The site on bacterial cytosine deaminase considered here poses a mixed chemical problem: an exposed β-strand edge offers backbone hydrogen bonds, while its hydrophobic side chains sit among glutamates and beside a polar helix. A binder has to cover the greasy parts without stranding the polar ones.

The target sequence is: MSGTLSDQHLLAEALEEARKGVASGGMPFGAVLVIGDRIVSRGHNRQIQDGDFLAHAEMTCLGAFLKSHPGPLKGDVVLAATEAPCPMCAGAAIVAGVSRIVIGETHHYSGAHDWLQTQEVELAVYQDPACIDLVTEFRRDHADRWNRFSAG

The starting nanobody is: EVQLVESGGGVVQPGRSLRLSCAASGFTISDYPMHWVRQAPGKGLEWIGNIGADGTTNYNPSLKSLVTISRDDSTNTLYLQMNSLRAEDTAIYYCARLDGYIVKPGRLLGASGYWGKGTLVTVSS

This is the structural model for those sequences.
Amino acid sequence: MSGTLSDQHLLAEALEEARKGVASGGMPFGAVLVIGDRIVSRGHNRQIQDGDFLAHAEMTCLGAFLKSHPGPLKGDVVLAATEAPCPMCAGAAIVAGVSRIVIGETHHYSGAHDWLQTQEVELAVYQDPACIDLVTEFRRDHADRWNRFSAG
Amino acid sequence: EVQLVESGGGVVQPGRSLRLSCAASGFTISDYPMHWVRQAPGKGLEWIGNIGADGTTNYNPSLKSLVTISRDDSTNTLYLQMNSLRAEDTAIYYCARLDGYIVKPGRLLGASGYWGKGTLVTVSS
Repeated sequence: MSGTLSDQHLLAEALEEARKGVASGGMPFGAVLVIGDRIVSRGHNRQIQDGDFLAHAEMTCLGAFLKSHPGPLKGDVVLAATEAPCPMCAGAAIVAGVSRIVIGETHHYSGAHDWLQTQEVELAVYQDPACIDLVTEFRRDHADRWNRFSAG
Repeated sequence: EVQLVESGGGVVQPGRSLRLSCAASGFTISDYPMHWVRQAPGKGLEWIGNIGADGTTNYNPSLKSLVTISRDDSTNTLYLQMNSLRAEDTAIYYCARLDGYIVKPGRLLGASGYWGKGTLVTVSS
């Protein structure tokens, strides 16, 4: 039977983006955007690669899609991110029309969790070991980058 | 074996305060996010809040001014302090160690992990 997109699948796809970001010399954060049970966009943190301090994974992912699909988006719109979104990315998700946010881990950063709870958005919050481990390893191996570019 | 045992429930008058305890065994409580959840009679699960491994707390916005979550690492115990109790706070209160959870302002739509059996709090005048 063909599978359906699960939160675990979405996080695995976002994690693949995060790993691409690290491999190209950047920060360990990835995101995917889902509409109608299809991944319509993906992105990873580009702060270092693009010299753009605001280029968080969620911003890159949302921005890429909204460029050709002016928002706000309607219906069941899911943003999955390997790390809890910061206040900037949370606000962008709400403005864009995201209705559900899937969060890979909050071990290292809780993000804008409390603020998002004041919005009409569904939060699926996990402690995905692969998402946690990527950040743990990154903080160990690249502490200088973490200290300069992380939100937490 | 992971176990969570709630205590401190009972009958209490409106306006009073109550502290619930959750004794954890089989794991170190400070290594995991820990949650409080309640269920009023005939209602769905309501997420109260959590305390993360780093001690950061997150709360259901509708309950934030009435509750405080804390823990004592030396006794491996999670606490829920509830103030100014009202009749609508009557519920079974659960502590949980969740591997994942889904919330939509105040409602717990799904969860996976370890749960206590709950402790009943009845607020009655």

Numbering runs sequentially along each chain, not by an antibody scheme. The structures and binding effects below, however believable, are computed rather than measured.

The starting design is the first reference. Its CDR3 runs along the strand, with binder Asp99, Tyr101 and Val103 pairing backbones with target Gln127, Val125 and Leu123, respectively. CDR2 and the framework rest against the target helix from His113 to Thr118. Each mutant is built on the current reference, and its changes carry forward only if it replaces that reference.

T56G/V103I leaves predicted binding unchanged. In CDR2, Thr56 only grazes target Ser110, so glycine gives up little. Ile103 keeps valine's hold on target Leu123 and also reaches Gln117, with no net benefit here.

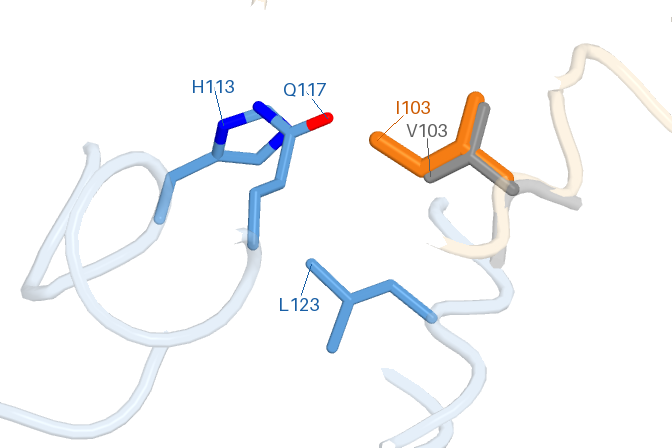
V103I beside target His113, Gln117 and Leu123, with the old side chain gray, the new one orange and the target blue. Throughout, dashed lines are the polar contacts of just the one model drawn; only those that persist from model to model count as bonds in the text.

With I102P/G106Y, predicted binding is greatly reduced. In the reference, Ile102 lies across target Glu122 and Ala124, and Gly106 skims Gln117. The mutant cannot be placed reliably. Proline may distort the paired strand, or tyrosine may crowd the helix, but the two effects cannot be separated.

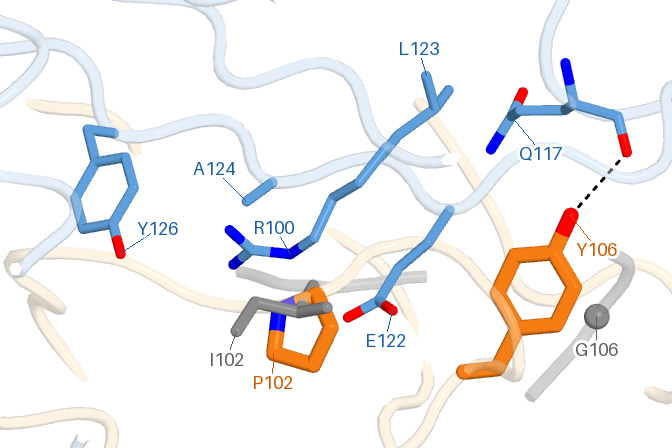
I102P/G106Y with target Gln117, Glu122, Ala124 and neighbors.

Predicted binding is unchanged for G100F/V103I. Phenylalanine turns glycine's glancing approach to target Val125 and Tyr126 into firm contact with Tyr126, and Ile103 again reaches target Gln117. Simply touching more surface is apparently not enough.

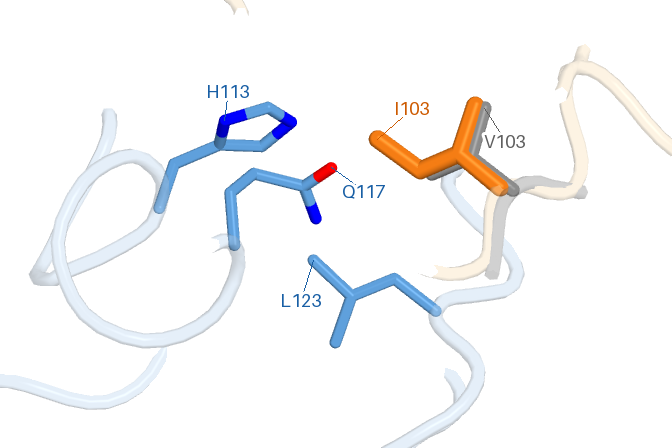
V103I among target His113, Gln117 and Leu123.

K104R/P105R greatly improves predicted binding and becomes the reference. Lys104 only leans on target Glu122, whereas Arg104 also covers Val121 and forms a salt bridge with Glu120. Arg105 replaces proline's contact with target Gln117 with its own bridge to Glu120 and a hydrogen bond to the Thr118 backbone. The backbone of binder Gly106 now bonds to target Gln117 too. Positive charge around this acidic loop is a likely reason, although removing proline may also let CDR3 settle differently.

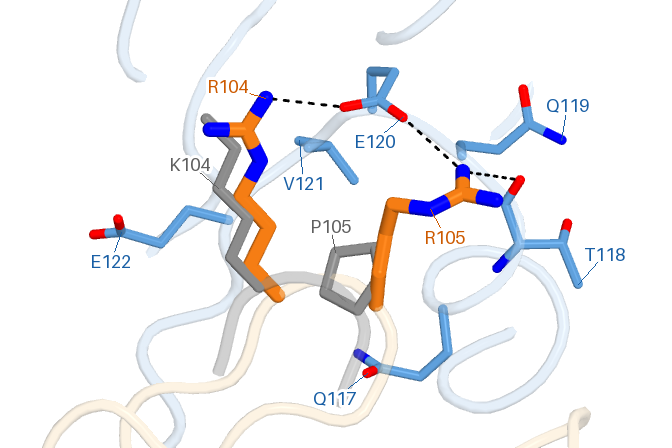
K104R/P105R along target Gln117 to Glu122.

For Y101F/R104K, predicted binding is essentially unchanged. Phe101 loses the hydrogen bond to target His113 but stays against Val125, and Lys104 preserves the bridge to target Glu120. Framework Lys64 gains a salt bridge with target Asp114. Neither the hydroxyl nor arginine specifically seems essential in this combination.

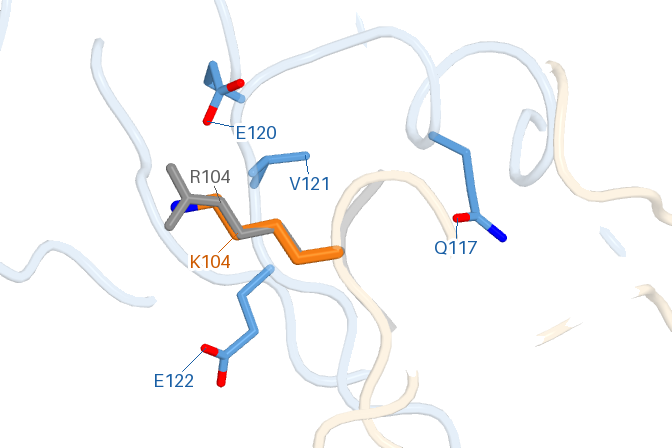
R104K near target Gln117, Glu120, Val121 and Glu122.

D99E/Y101A sharply reduces predicted binding. Glu99 loses aspartate's backbone pairing with target Gln127. Ala101 stays paired with target Val125 but gives up the side-chain contacts with it and His113, and binder Val103 and Leu109 lose packing too. The loop seems to loosen broadly, and either change could contribute.

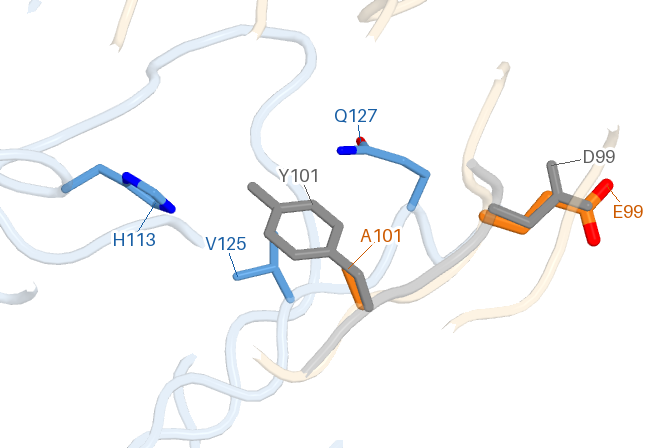
D99E/Y101A with target His113, Val125 and Gln127.

Predicted binding is much reduced by L98G/V103T, and no dependable bound arrangement emerges. Threonine puts a hydroxyl where valine meets target Leu123 and Gln117, which may be costly to bury. Binder Leu98 has no lasting target contact, but glycine there could remove internal support for CDR3.

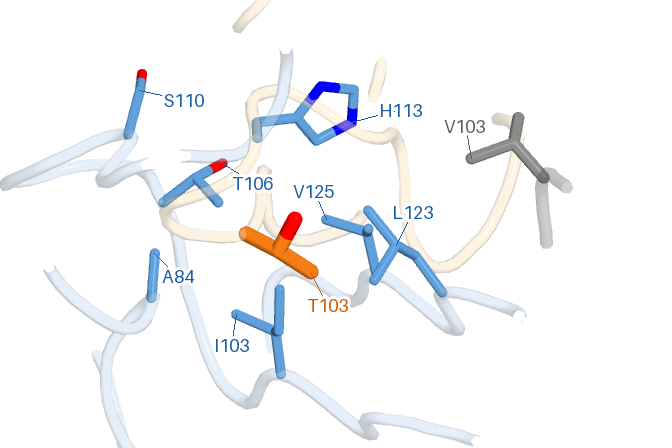
V103T laid onto the reference pose, near target His113, Leu123 and Val125.

With V103Y/R104H, predicted binding is strongly reduced. Tyr103 retains valine's contacts, but the mostly neutral His104 trades the salt bridge to target Glu120 for a hydrogen bond to its backbone. Binder Gly106 also loses its bond to target Gln117. Both lost charge and added bulk are plausible causes.

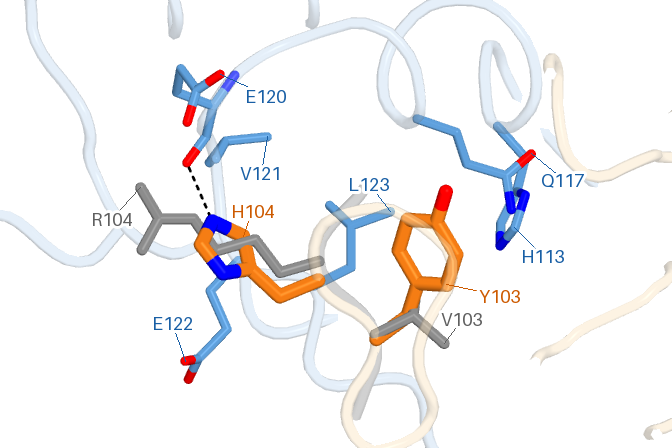
V103Y/R104H facing target His113, Gln117 and Glu120 to Leu123.

Y101A/R105K leaves predicted binding heavily reduced. The modelled complex is too uncertain for contacts to explain why. Lysine keeps the charge that Arg105 presents to target Glu120, while alanine removes the ring lying on target Val125, so Y101A is the likelier culprit.

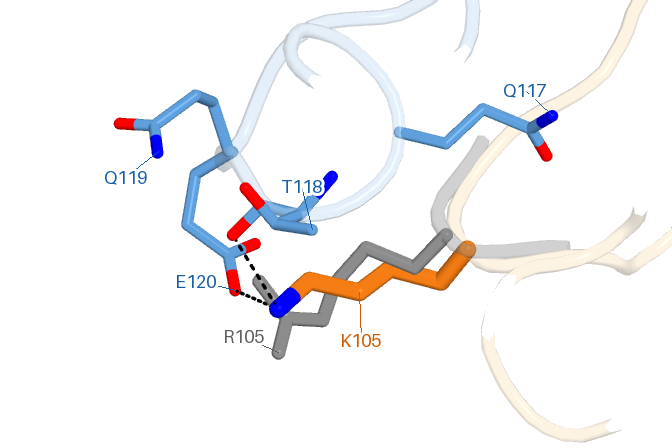
R105K beside target Gln117 to Glu120.

Predicted binding is unchanged with N58S/Y101L. Leu101 keeps the backbone pairing but loses tyrosine's side-chain contacts with target His113 and Val125. Ser58 swaps asparagine's hydrogen bond to target Ser110 for one to the Asp114 backbone, while binder Asp31, Pro33 and Asp54 find new contacts. These may compensate, so a ring at 101 appears dispensable in this setting.

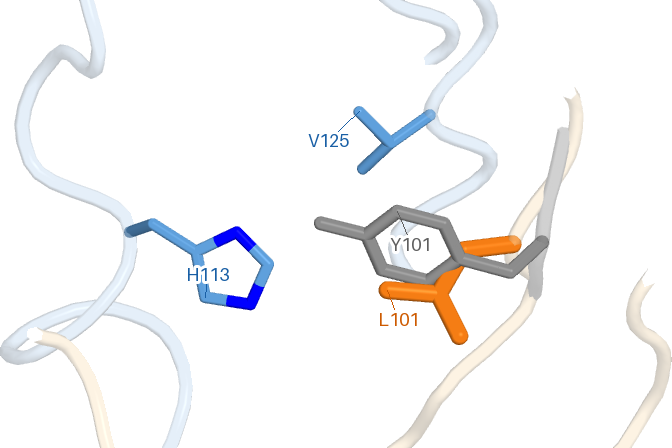
Y101L with target His113 and Val125.

D54Y/N58Y, both in CDR2, reduces predicted binding. Tyr54 hydrogen-bonds to target His107 where aspartate has no stable partner. Tyr58 keeps the bond to target Ser110 but loses asparagine's contact with Asp114. The contacts do not clearly account for the decline.

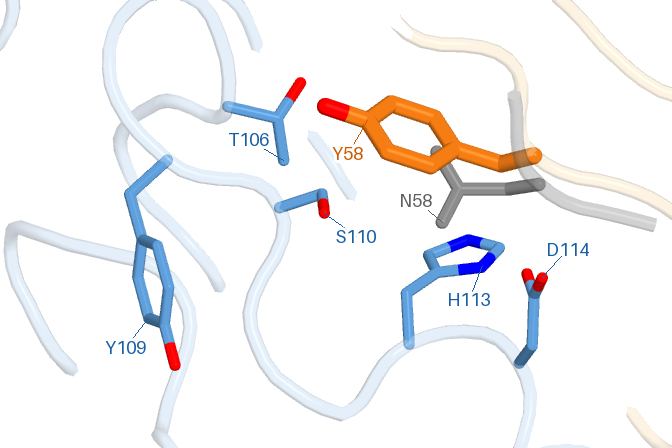
N58Y near target Ser110, His113 and Asp114.

With V103I/G106A, predicted binding is improved, making this the new reference. The contacts offer little explanation: Ile103 meets target Gln117 and Leu123 as valine does, Ala106 keeps the backbone bond to target Gln117, and binder Leu109 leaves target Glu122. Isoleucine may fill the space better in the arginine-bearing loop, or alanine may stiffen it.

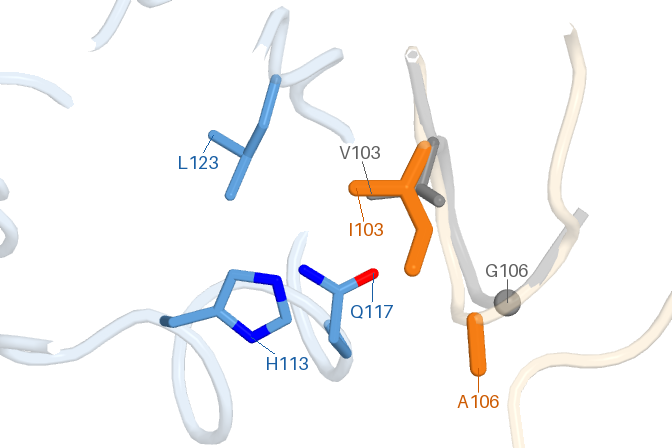
V103I/G106A against target His113, Gln117 and Leu123.

P33Q/Y101V greatly reduces predicted binding. In CDR1, Gln33 hydrogen-bonds to target Thr106 and Gln127, where proline only brushes the latter. However, Val101 retains just its backbone pairing, and the side chain of binder Ile103 comes off target Leu123. The new polar contacts apparently cannot repay that lost packing.

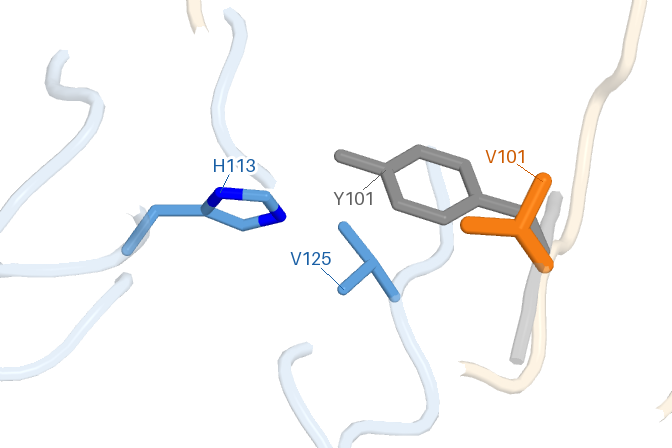
Y101V next to target His113 and Val125.

For Y101V/I103R, predicted binding is severely reduced. Val101 again lacks tyrosine's side-chain contacts. Arg103 hydrogen-bonds to target His113 and Gln117 but no longer covers Leu123, and the salt bridge of binder Arg104 moves from target Glu120 to Glu122. A long, charged residue may fit poorly here, though Y101V could explain much of the loss.

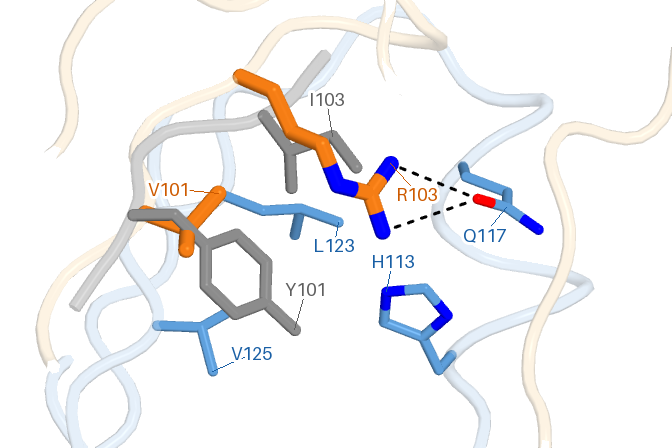
Y101V/I103R with target His113, Gln117, Leu123 and Val125.

Predicted binding is greatly reduced with Y101F/I103L. Phe101 still lies on target Val125, without the His113 bond. Leu103 loses side-chain contact with target Leu123, and binder Arg104 leaves target Val121. Since Y101F is tolerated alongside R104K, suspicion falls on leucine, suggesting that shape at 103 matters as well as hydrophobicity.

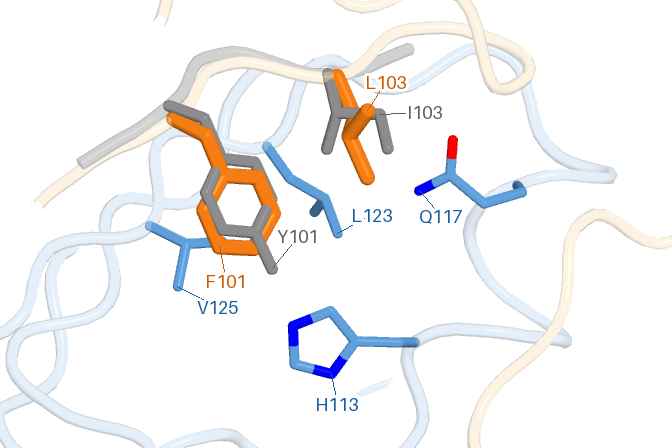
Y101F/I103L among target His113, Gln117, Leu123 and Val125.

T56D/A106G leaves predicted binding unchanged. Neither residue at binder position 56 engages the target steadily, and glycine makes the same backbone bond to target Gln117 as alanine. This hints that isoleucine matters more than alanine in V103I/G106A, although T56D prevents a clean comparison.

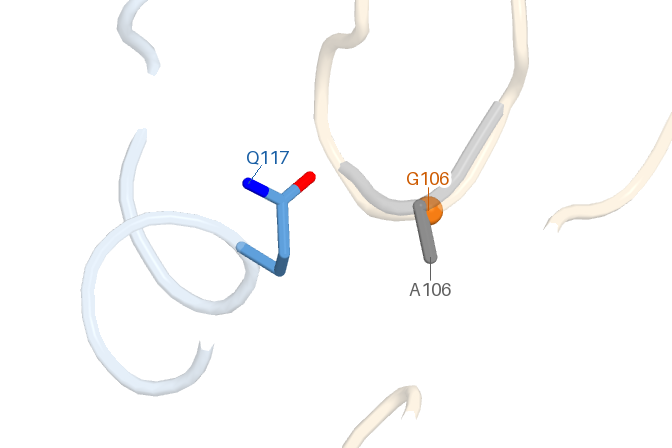
A106G beside target Gln117.

With I103T/A106T, predicted binding is sharply reduced. Thr103 hydrogen-bonds to target Gln117 but gives up isoleucine's nonpolar contact with Leu123. Thr106 keeps its backbone bond and presses against target Gln117, while binder Asp99 unpairs from target Gln127. Exchanging hydrophobic cover for a polar contact looks like a poor trade, though added bulk at 106 may contribute.

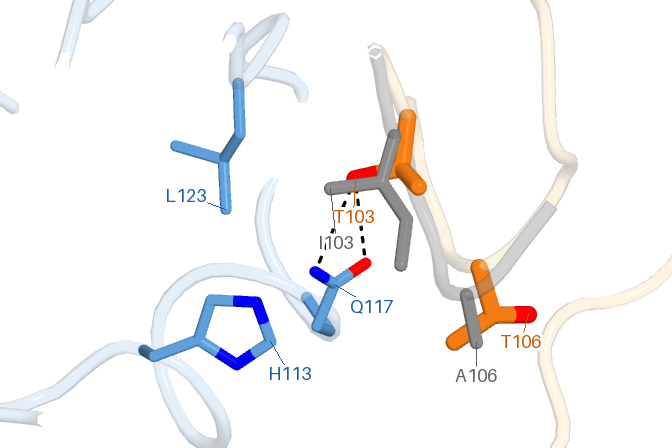
I103T/A106T near target His113, Gln117 and Leu123.

The best design overall is V103I/K104R/P105R/G106A, with a confidently modelled interface and predicted binding greatly improved over the start. Its sequence is: EVQLVESGGGVVQPGRSLRLSCAASGFTISDYPMHWVRQAPGKGLEWIGNIGADGTTNYNPSLKSLVTISRDDSTNTLYLQMNSLRAEDTAIYYCARLDGYIIRRARLLGASGYWGKGTLVTVSS

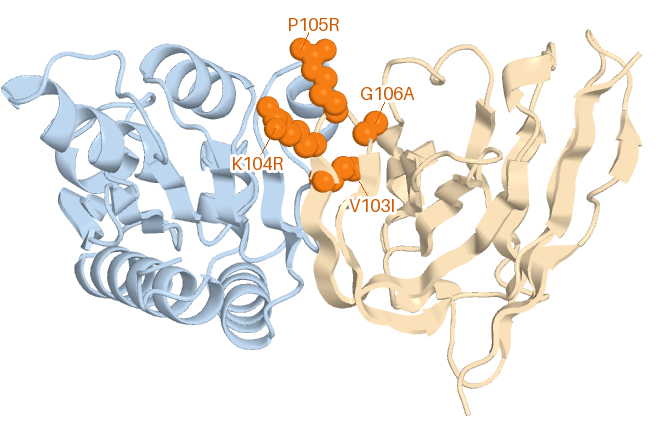
The final complex, with the target pale blue, the binder pale orange and the V103I/K104R/P105R/G106A side chains as orange spheres.

For this target, the predictions favor a CDR3 that pairs with the exposed strand through binder positions 99, 101 and 103, supported by CDR2 and the framework on the helix. Position 101 prefers a large side chain near target Val125: tyrosine, or in some combinations phenylalanine or leucine. Position 103 prefers β-branched, nonpolar isoleucine or valine against target Leu123. Positive charges at binder 104 and 105 suit target Glu120, with lysine tolerated at 104, and either alanine or glycine at 106 supplies the backbone bond to target Gln117.

Because the changes come in pairs, the warnings are inferences. The predictions argue against alanine or valine at binder 101, proline at 102, polar, bulky or differently branched residues at 103, loss of charge at 104, and larger residues at 106. Extra contacts at the rim are not expected to improve binding reliably, so preserve the strand packing and the charge match first.